Minibinder design review: a DUF7352 domain-containing protein

The binder covers a surface of strands and adjoining loops on a DUF7352 domain-containing protein from the Bacillus cereus group, where aromatic and aliphatic side chains lie among acidic and polar ones. All structures here are computed, and the effect of each mutation is inferred from the predicted interface rather than measured.

Target sequence: MYSVWKFVLESQETQMLEVPLGAEILSTETQGDDIVVYALVDTEQTEKEYKDVRVYGTGVPIPDVITEYNFLGTAKFYNGSMMFHVFYK

Starting minibinder, 92 residues: SNRVRVRIKDSNGEEGVVLVDPKTGEVSADNLEDKKAIVDALNRVIEDGAPLPKPFTVEKDLWGLHGKVEYSLTRRGDEYVLVANPDLELLR

In silico complex, binder last:
Amino acid sequence: MYSVWKFVLESQETQMLEVPLGAEILSTETQGDDIVVYALVDTEQTEKEYKDVRVYGTGVPIPDVITEYNFLGTAKFYNGSMMFHVFYK
Amino acid sequence: SNRVRVRIKDSNGEEGVVLVDPKTGEVSADNLEDKKAIVDALNRVIEDGAPLPKPFTVEKDLWGLHGKVEYSLTRRGDEYVLVANPDLELLR
Repeated sequence: MYSVWKFVLESQETQMLEVPLGAEILSTETQGDDIVVYALVDTEQTEKEYKDVRVYGTGVPIPDVITEYNFLGTAKFYNGSMMFHVFYK
Repeated sequence: SNRVRVRIKDSNGEEGVVLVDPKTGEVSADNLEDKKAIVDALNRVIEDGAPLPKPFTVEKDLWGLHGKVEYSLTRRGDEYVLVANPDLELLR
């Protein structure tokens, strides 16, 4: 059986997000002070894997390696005065 | 209901209204940034009888940036008006 689960990102620029094995990353948004990621998961899956997640604010220099990542979306805070761009692989 | 109306404005002129329960800290909006600081400031005024605070600042580390958000709280009739003025500083 599949379900969409929410995963809350840590505040650091780079991180490894633990998800059920085979999870499909769907979208990102803000909730309060957090950036969250939604993923489609198999609810019977007990094994885990890690997604390499990177978050950068608008105008922040980004390493060239980012070209290896998928763009997920942009999270807004304070009605767009702070915007953060989420990448993963 | 004893919920307090808070009108929220930012530097872009956007407005929203949330309802805050001053005793429990419950807020009608899930996406309110700095919720604890805002509720604490409101509770001091409503429950403790303190005067309206001078502008206050919330500082936070946000994905490689240091953010400072200055809030000013005023009263307009039977509601409060909260103005948020965010500022970002690159940490590296």

In the starting model, binder loop residues E33 and D34 meet target Y78, while binder K60 pairs with target D33. Another binder loop sets L62, W63 and L65 around target F84, and binder D10 and N12 reach target N79. Each step mutates the template, meaning the best design so far, and is judged against it. Mutations always refer to the binder.

1. K60→N + L62→S is expected to hurt. In the template, strand residue K60 forms a salt bridge with target D33 and a hydrogen bond with target Y78, and L62 rests against target M82 and F84. The variant cannot be placed reliably on the target. Losing either the charge or the hydrophobic side chain could be responsible, and neither mutation is kept.

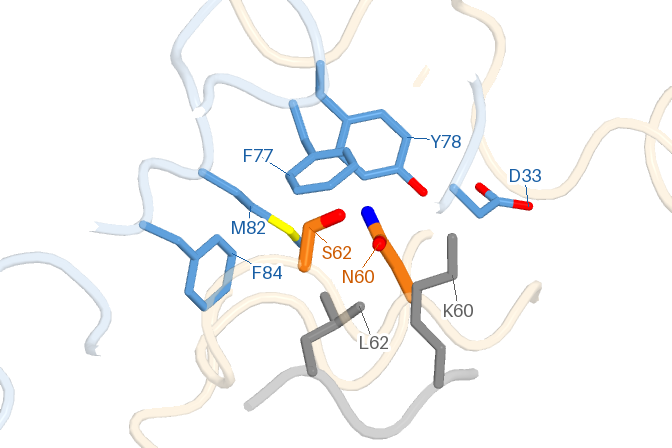
K60→N + L62→S laid onto the template's pose, with old side chains in gray, new ones in orange, and target D33, F77, Y78, M82 and F84 in blue. These views use one predicted model apiece and draw its polar contacts as dashes; the text follows the consensus of the predictions, so the two can differ.

2. With E33→G, predicted binding is reduced. The glutamate lies against target F77 and Y78 and hydrogen-bonds to the latter's backbone, whereas the glycine variant has no dependable pose. Glycine removes the side chain and adds flexibility, which probably leaves this loop poorly supported. The template stands.

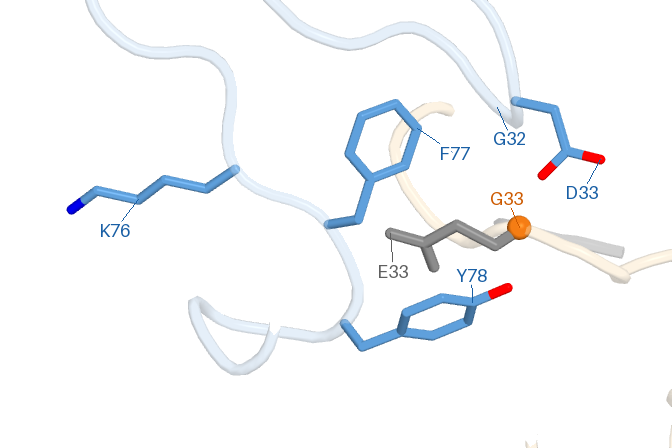
E33→G beside target G32, D33, K76, F77 and Y78.

3. W63→P leaves predicted binding essentially unchanged. The tryptophan hydrogen-bonds to the backbone of target E10 and S11 and contacts target S11, Q12, I35, V55, F77 and F84. Proline gives up those bonds and the contacts with target I35 and F77, but reaches target E13. Binder L62 picks up target F77, which may partly compensate, although binder L65 leaves target V60. W63 is retained.

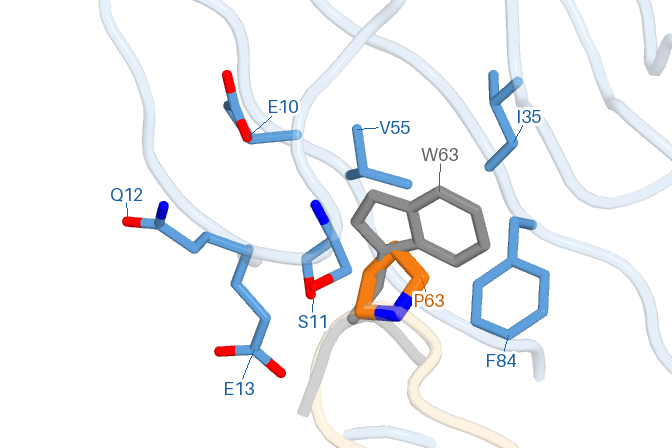
W63→P among target E10, S11, Q12, E13, I35, V55 and F84.

4. After D34→F, the modelled interface deteriorates. Binder D34 touches and hydrogen-bonds to target Y78, and its backbone bonds to target D33 despite their like charges. Phenylalanine removes that repulsion, yet the model finds no convincing placement. The ring may be too bulky, and it cannot replace a carboxylate's hydrogen bond. D34 stays.

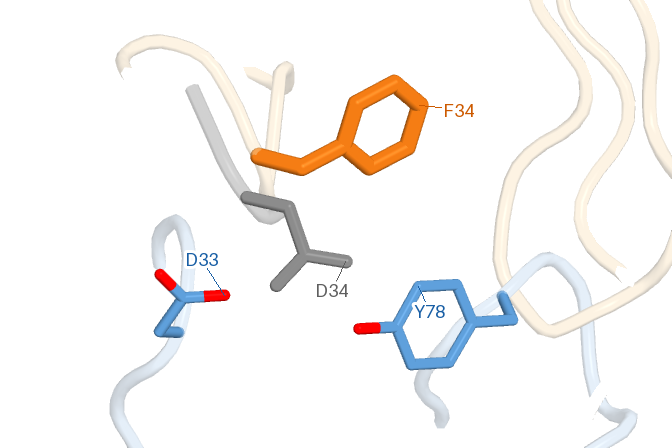
D34→F laid onto the template's pose, with target D33 and Y78.

5. D34→E + R92→A reduces predicted binding, and the pair is dropped. The variant's pose is uncertain. Loop residue R92 has no consistent target contact in this template, so suspicion falls on position 34, where an extra methylene could move the carboxylate out of line with target Y78. The two effects are not separated, however.

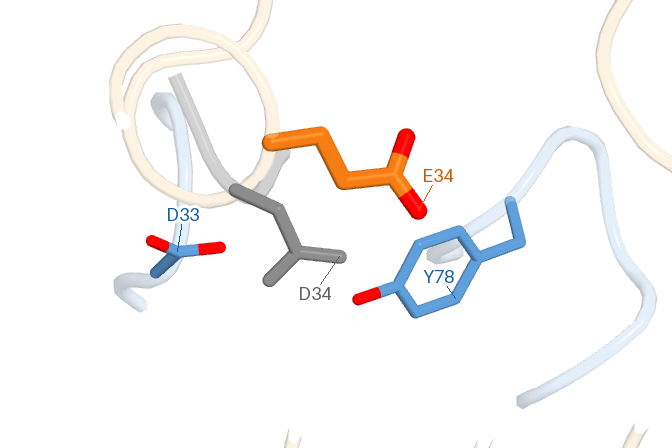
D34→E laid onto the template's pose, near target D33 and Y78.

6. L90→M makes no appreciable difference to predicted binding. Leucine in this loop only grazes target V60, and the longer methionine settles against it. The fuller contact brings no evident benefit, so the template keeps L90.

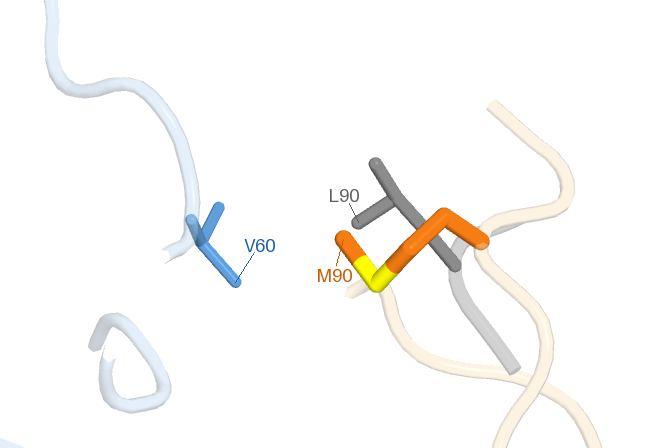
L90→M next to target V60.

7. D10→Y is expected to help, and it enters the template. On the binder's first strand, aspartate hydrogen-bonds to target N79, while tyrosine instead lies against both target Y78 and N79. Covering this target loop with a ring is plausibly worth more than the lost bond. Elsewhere, binder N31 gains contact with target T30, and binder L65 loses target V60.

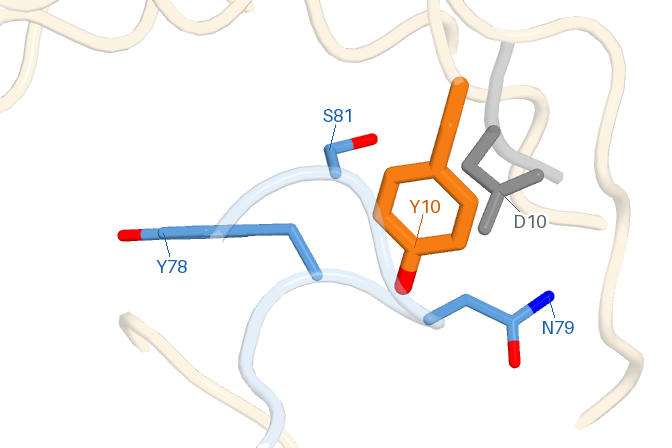
D10→Y with target Y78, N79 and S81.

8. With E33→Q + L62→F, predicted binding is greatly improved, and both are carried forward. Glutamine keeps the glutamate's contacts with target F77 and Y78 and adds a hydrogen bond to the backbone of target G32. A neutral amide can donate to backbone carbonyls and should sit more easily near target D33. Phenylalanine extends position 62 from target F84 to target Y78 and M82. Binder L65 regains target V60, while binder K60 stops leaning on target Y78. This step alone cannot divide the credit.

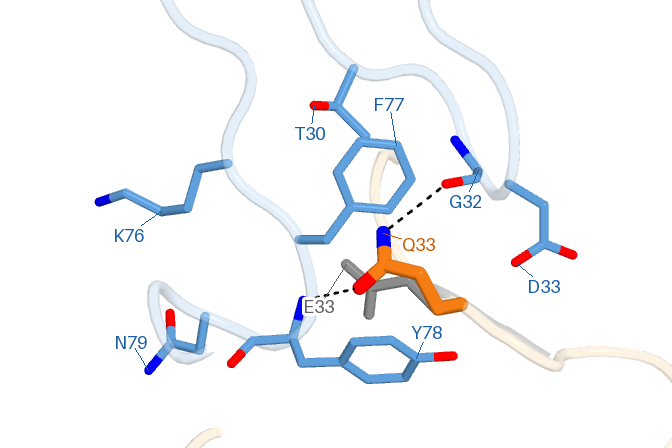
E33→Q among target T30, G32, D33, K76, F77, Y78 and N79.

9. D34→I makes the modelled interface deteriorate sharply. Where aspartate hydrogen-bonds to target Y78 and, through its backbone, to target D33, isoleucine yields no trustworthy pose. As with phenylalanine, a hydrophobic side chain seems a poor substitute for the short polar one. The template is unaltered.

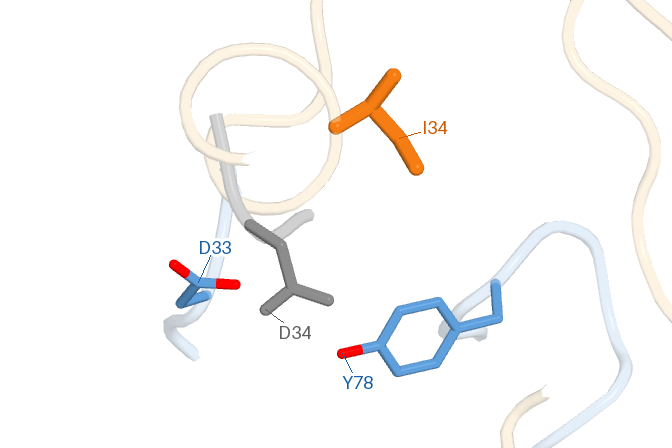
D34→I laid onto the template's pose, beside target D33 and Y78.

10. E14→S + G16→Q improves predicted binding, and the variant becomes the template. Both sit on the binder's second strand. E14 simply rests against target N79, whereas serine hydrogen-bonds to its side chain and backbone. Q16 brushes the same asparagine, where glycine had no lasting contact. Binder N12 also gains target S81, and binder P86 loses target Y78. The serine's bonds are the likelier explanation, though neither mutation is tested alone.

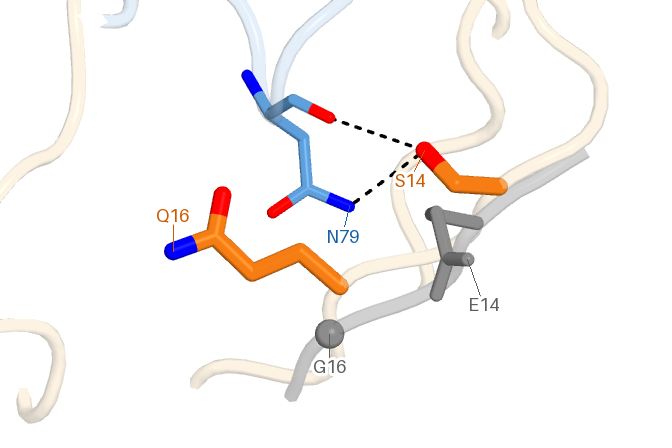
E14→S + G16→Q near target N79.

11. F62→L improves the modelled interface and is adopted. The restored leucine keeps target M82 and F84 but gives up target Y78. Binder W63 now reaches target E13, binder R92 forms a salt bridge with that glutamate, and binder L65 loses target V60. The smaller side chain may let the loop seat better. The result also suggests that E33→Q drives the gain in step 8.

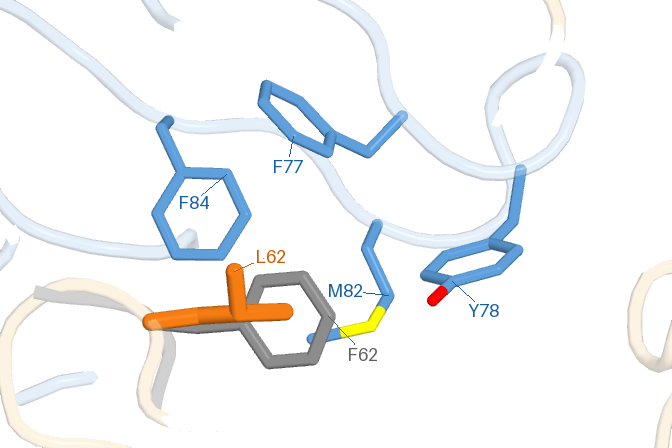
F62→L with target F77, Y78, M82 and F84.

12. Q16→T + Q33→L is expected to hurt badly, and neither is kept. Threonine loses only a glancing contact with target N79. Leucine lies against target D33, F77 and Y78 but lacks the glutamine's bonds to the backbone of target G32 and Y78. Binder N31 and E15 also lose their hydrogen bonds to the target. The missing amide is the more probable cause, since it appears to position the surrounding loop.

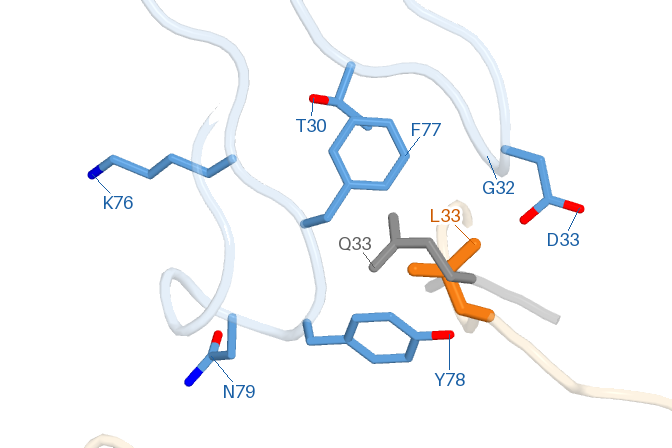
Q33→L among target T30, G32, D33, K76, F77, Y78 and N79.

13. Following N31→Y + R92→N, predicted binding is much reduced. Loop residue N31 touches target T30 and bonds to the backbone of target K76, while tyrosine merely skims target T30 and G32. Shortening R92 removes its salt bridge with target E13 and its bond to the backbone of target P61. Binder E15 loses its bond to target N79 as well. Either mutation could account for the decline, and the template stands.

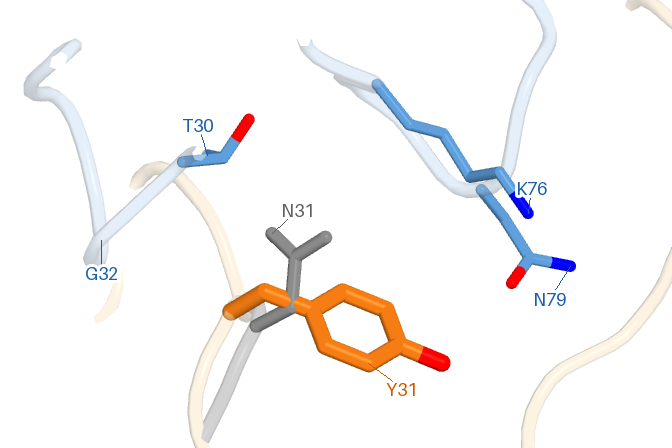
N31→Y beside target T30, G32, K76 and N79.

14. With D61→L + L65→K, the modelled interface deteriorates severely. Strand position 61 goes from a faint contact with target S11 to a backbone hydrogen bond. In the loop, L65 lies against target F84, but lysine only brushes target E13. Binder W63 rearranges its contacts, and binder N31 loses its bond to target K76. Placing a charge beside the hydrophobic patch is a plausible cause, though not an isolated one. Both are discarded.

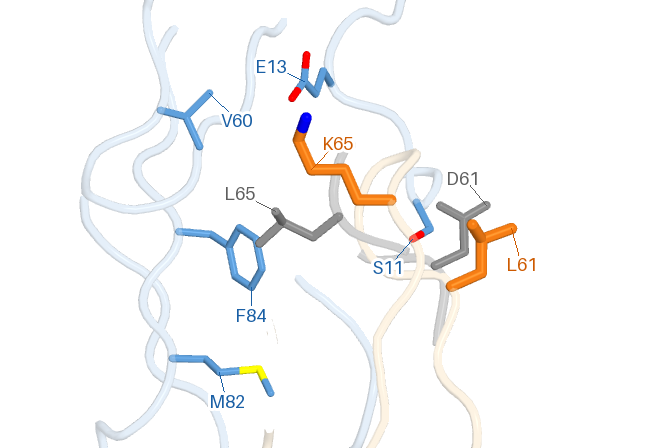
D61→L + L65→K with target S11, E13, V60, M82 and F84.

15. Q33→M + L62→I strongly reduces predicted binding and is set aside. Methionine touches target G32, D33, F77 and Y78 without the amide's hydrogen bonds, and binder N31 and E15 lose their bonds as in step 12. Isoleucine, branched close to the backbone, leaves target M82 and F84 for target D33. Both the polar and the hydrophobic losses may contribute.

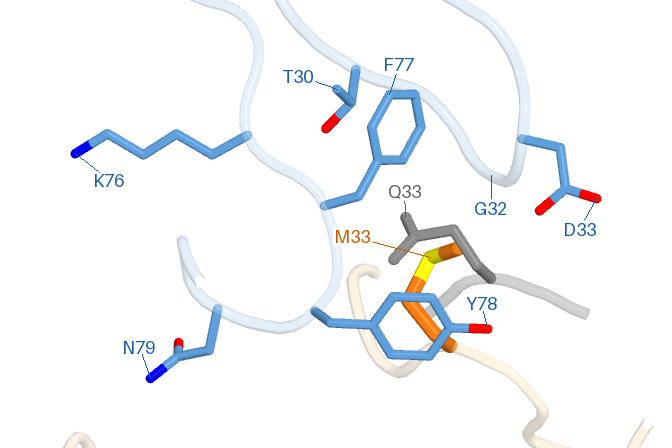
Q33→M among target T30, G32, D33, K76, F77, Y78 and N79.

16. Q33→K + L62→F is expected to hurt greatly, so the template holds. Q33 bonds to the target backbone and L62 covers target M82 and F84, but the variant has no reliable pose to compare. The step 10 design also carries F62 and stays docked, which points to lysine as the cause. Even near target D33, a positive charge apparently cannot stand in for the amide.

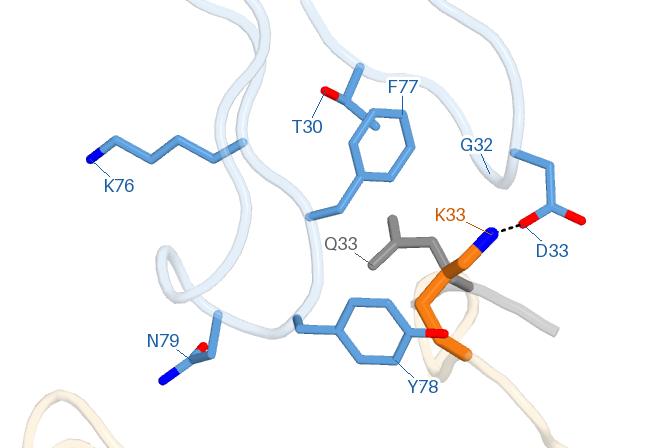
Q33→K among target T30, G32, D33, K76, F77, Y78 and N79.

17. For L62→Y + V69→Y, predicted binding is reduced. Y62 keeps target M82 and F84 and both touches and hydrogen-bonds to target Y78. On the fourth strand, Y69 retains the valine's contact with target Y78, adds target M82 and bonds to target S81. Binder W63 trades target E13 for target D34. These largely added contacts do not explain the decline, though crowding is possible. Neither tyrosine is kept.

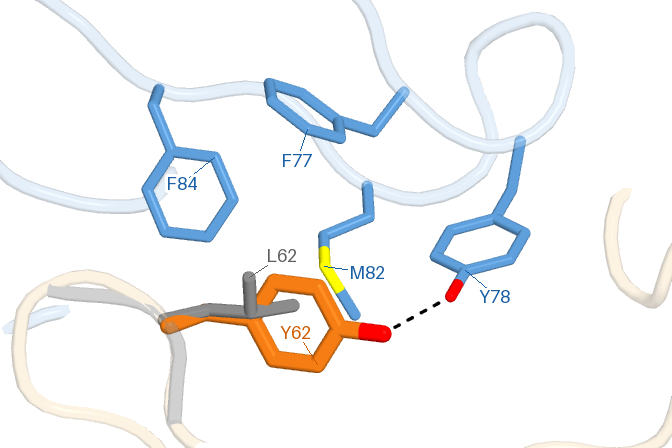
L62→Y with target F77, Y78, M82 and F84.

18. D34→G + L88→I causes a large deterioration in the modelled interface and is not carried forward. Glycine preserves the backbone bond to target D33 but loses all contact with target Y78, and binder E15 loses its bond to target N79. Strand position 88 meets target M82 with either side chain. Given the other substitutions at position 34, the missing aspartate is the likelier cause.

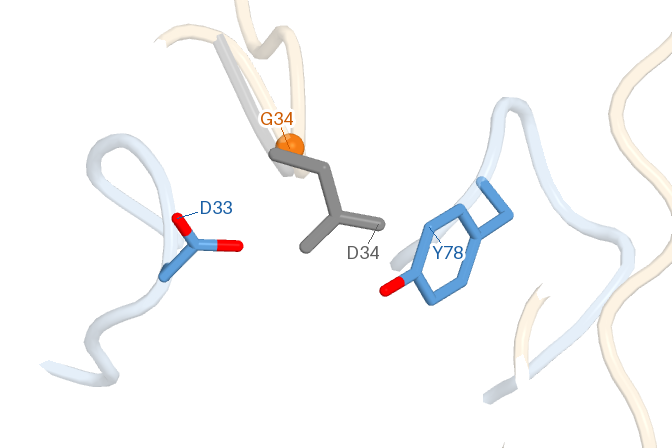
D34→G beside target D33 and Y78.

19. K60→W is expected to hurt, and K60 stays. Tryptophan replaces the salt bridge to target D33 with a hydrogen bond to target Y78 and contacts with target Y78 and M82. Binder L62 shifts from target M82 and F84 to target S11, and binder W63 loses target E13. The large ring seems to displace its neighbor as well as removing a useful charge.

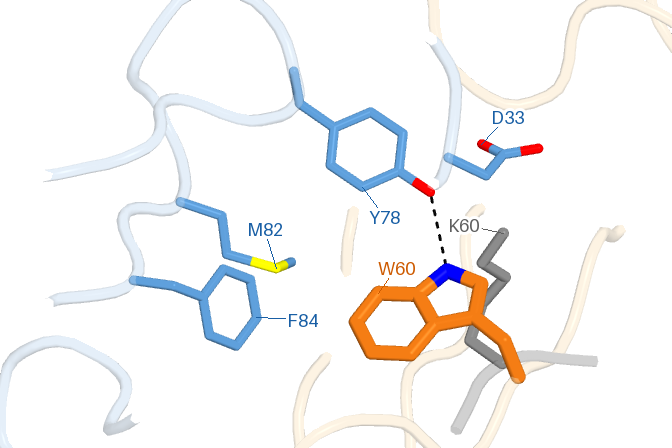
K60→W with target D33, Y78, M82 and F84.

The best design is the template from step 11. It differs from the start by D10→Y + E14→S + G16→Q + E33→Q, its predicted binding is greatly improved, and its interface is modelled with confidence.

Final sequence: SNRVRVRIKYSNGSEQVVLVDPKTGEVSADNLQDKKAIVDALNRVIEDGAPLPKPFTVEKDLWGLHGKVEYSLTRRGDEYVLVANPDLELLR

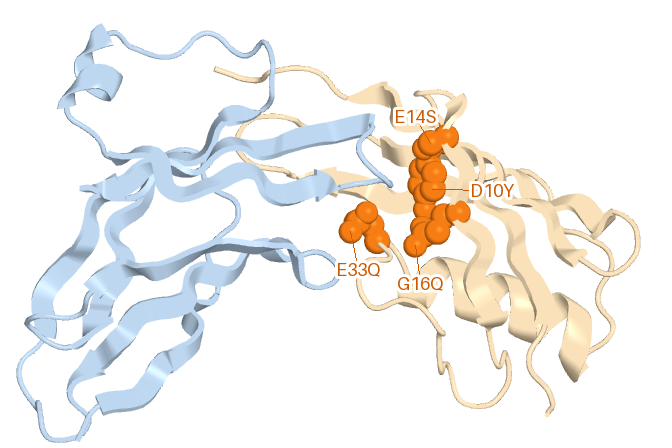
The whole final complex, with the target in pale blue, the binder in pale orange and the side chains that differ from the start as orange spheres.

The predictions favor a precise polar fit around target G32, D33 and Y78. Binder position 33 does best with glutamine, which bonds to the target backbone while lying against target F77 and Y78. Variants with glycine, a charge or a hydrophobic side chain there all rank lower, though most carry a second mutation. Binder position 34 favors aspartate despite the nearby like charge, as every variant replacing it fares worse. Around target N79, the models favor a tyrosine ring at binder position 10 and probably a small hydrogen-bonding residue at 14.

Over target M82 and F84, the predictions favor hydrophobic side chains of moderate size. Leucine outperforms phenylalanine at binder position 62, and paired mutations tentatively support keeping binder L65 and V69. Binder W63 makes broad contact, yet proline does about as well in the starting design. The best model also pairs binder K60 with target D33, binder R92 with target E13, and binder N31 with the backbone of target K76, although N31 and R92 are never changed alone. The changes to avoid are those that remove these polar links or add large rings at binder positions 60 and 62, and possibly 69, where extra contacts come with weaker predicted binding.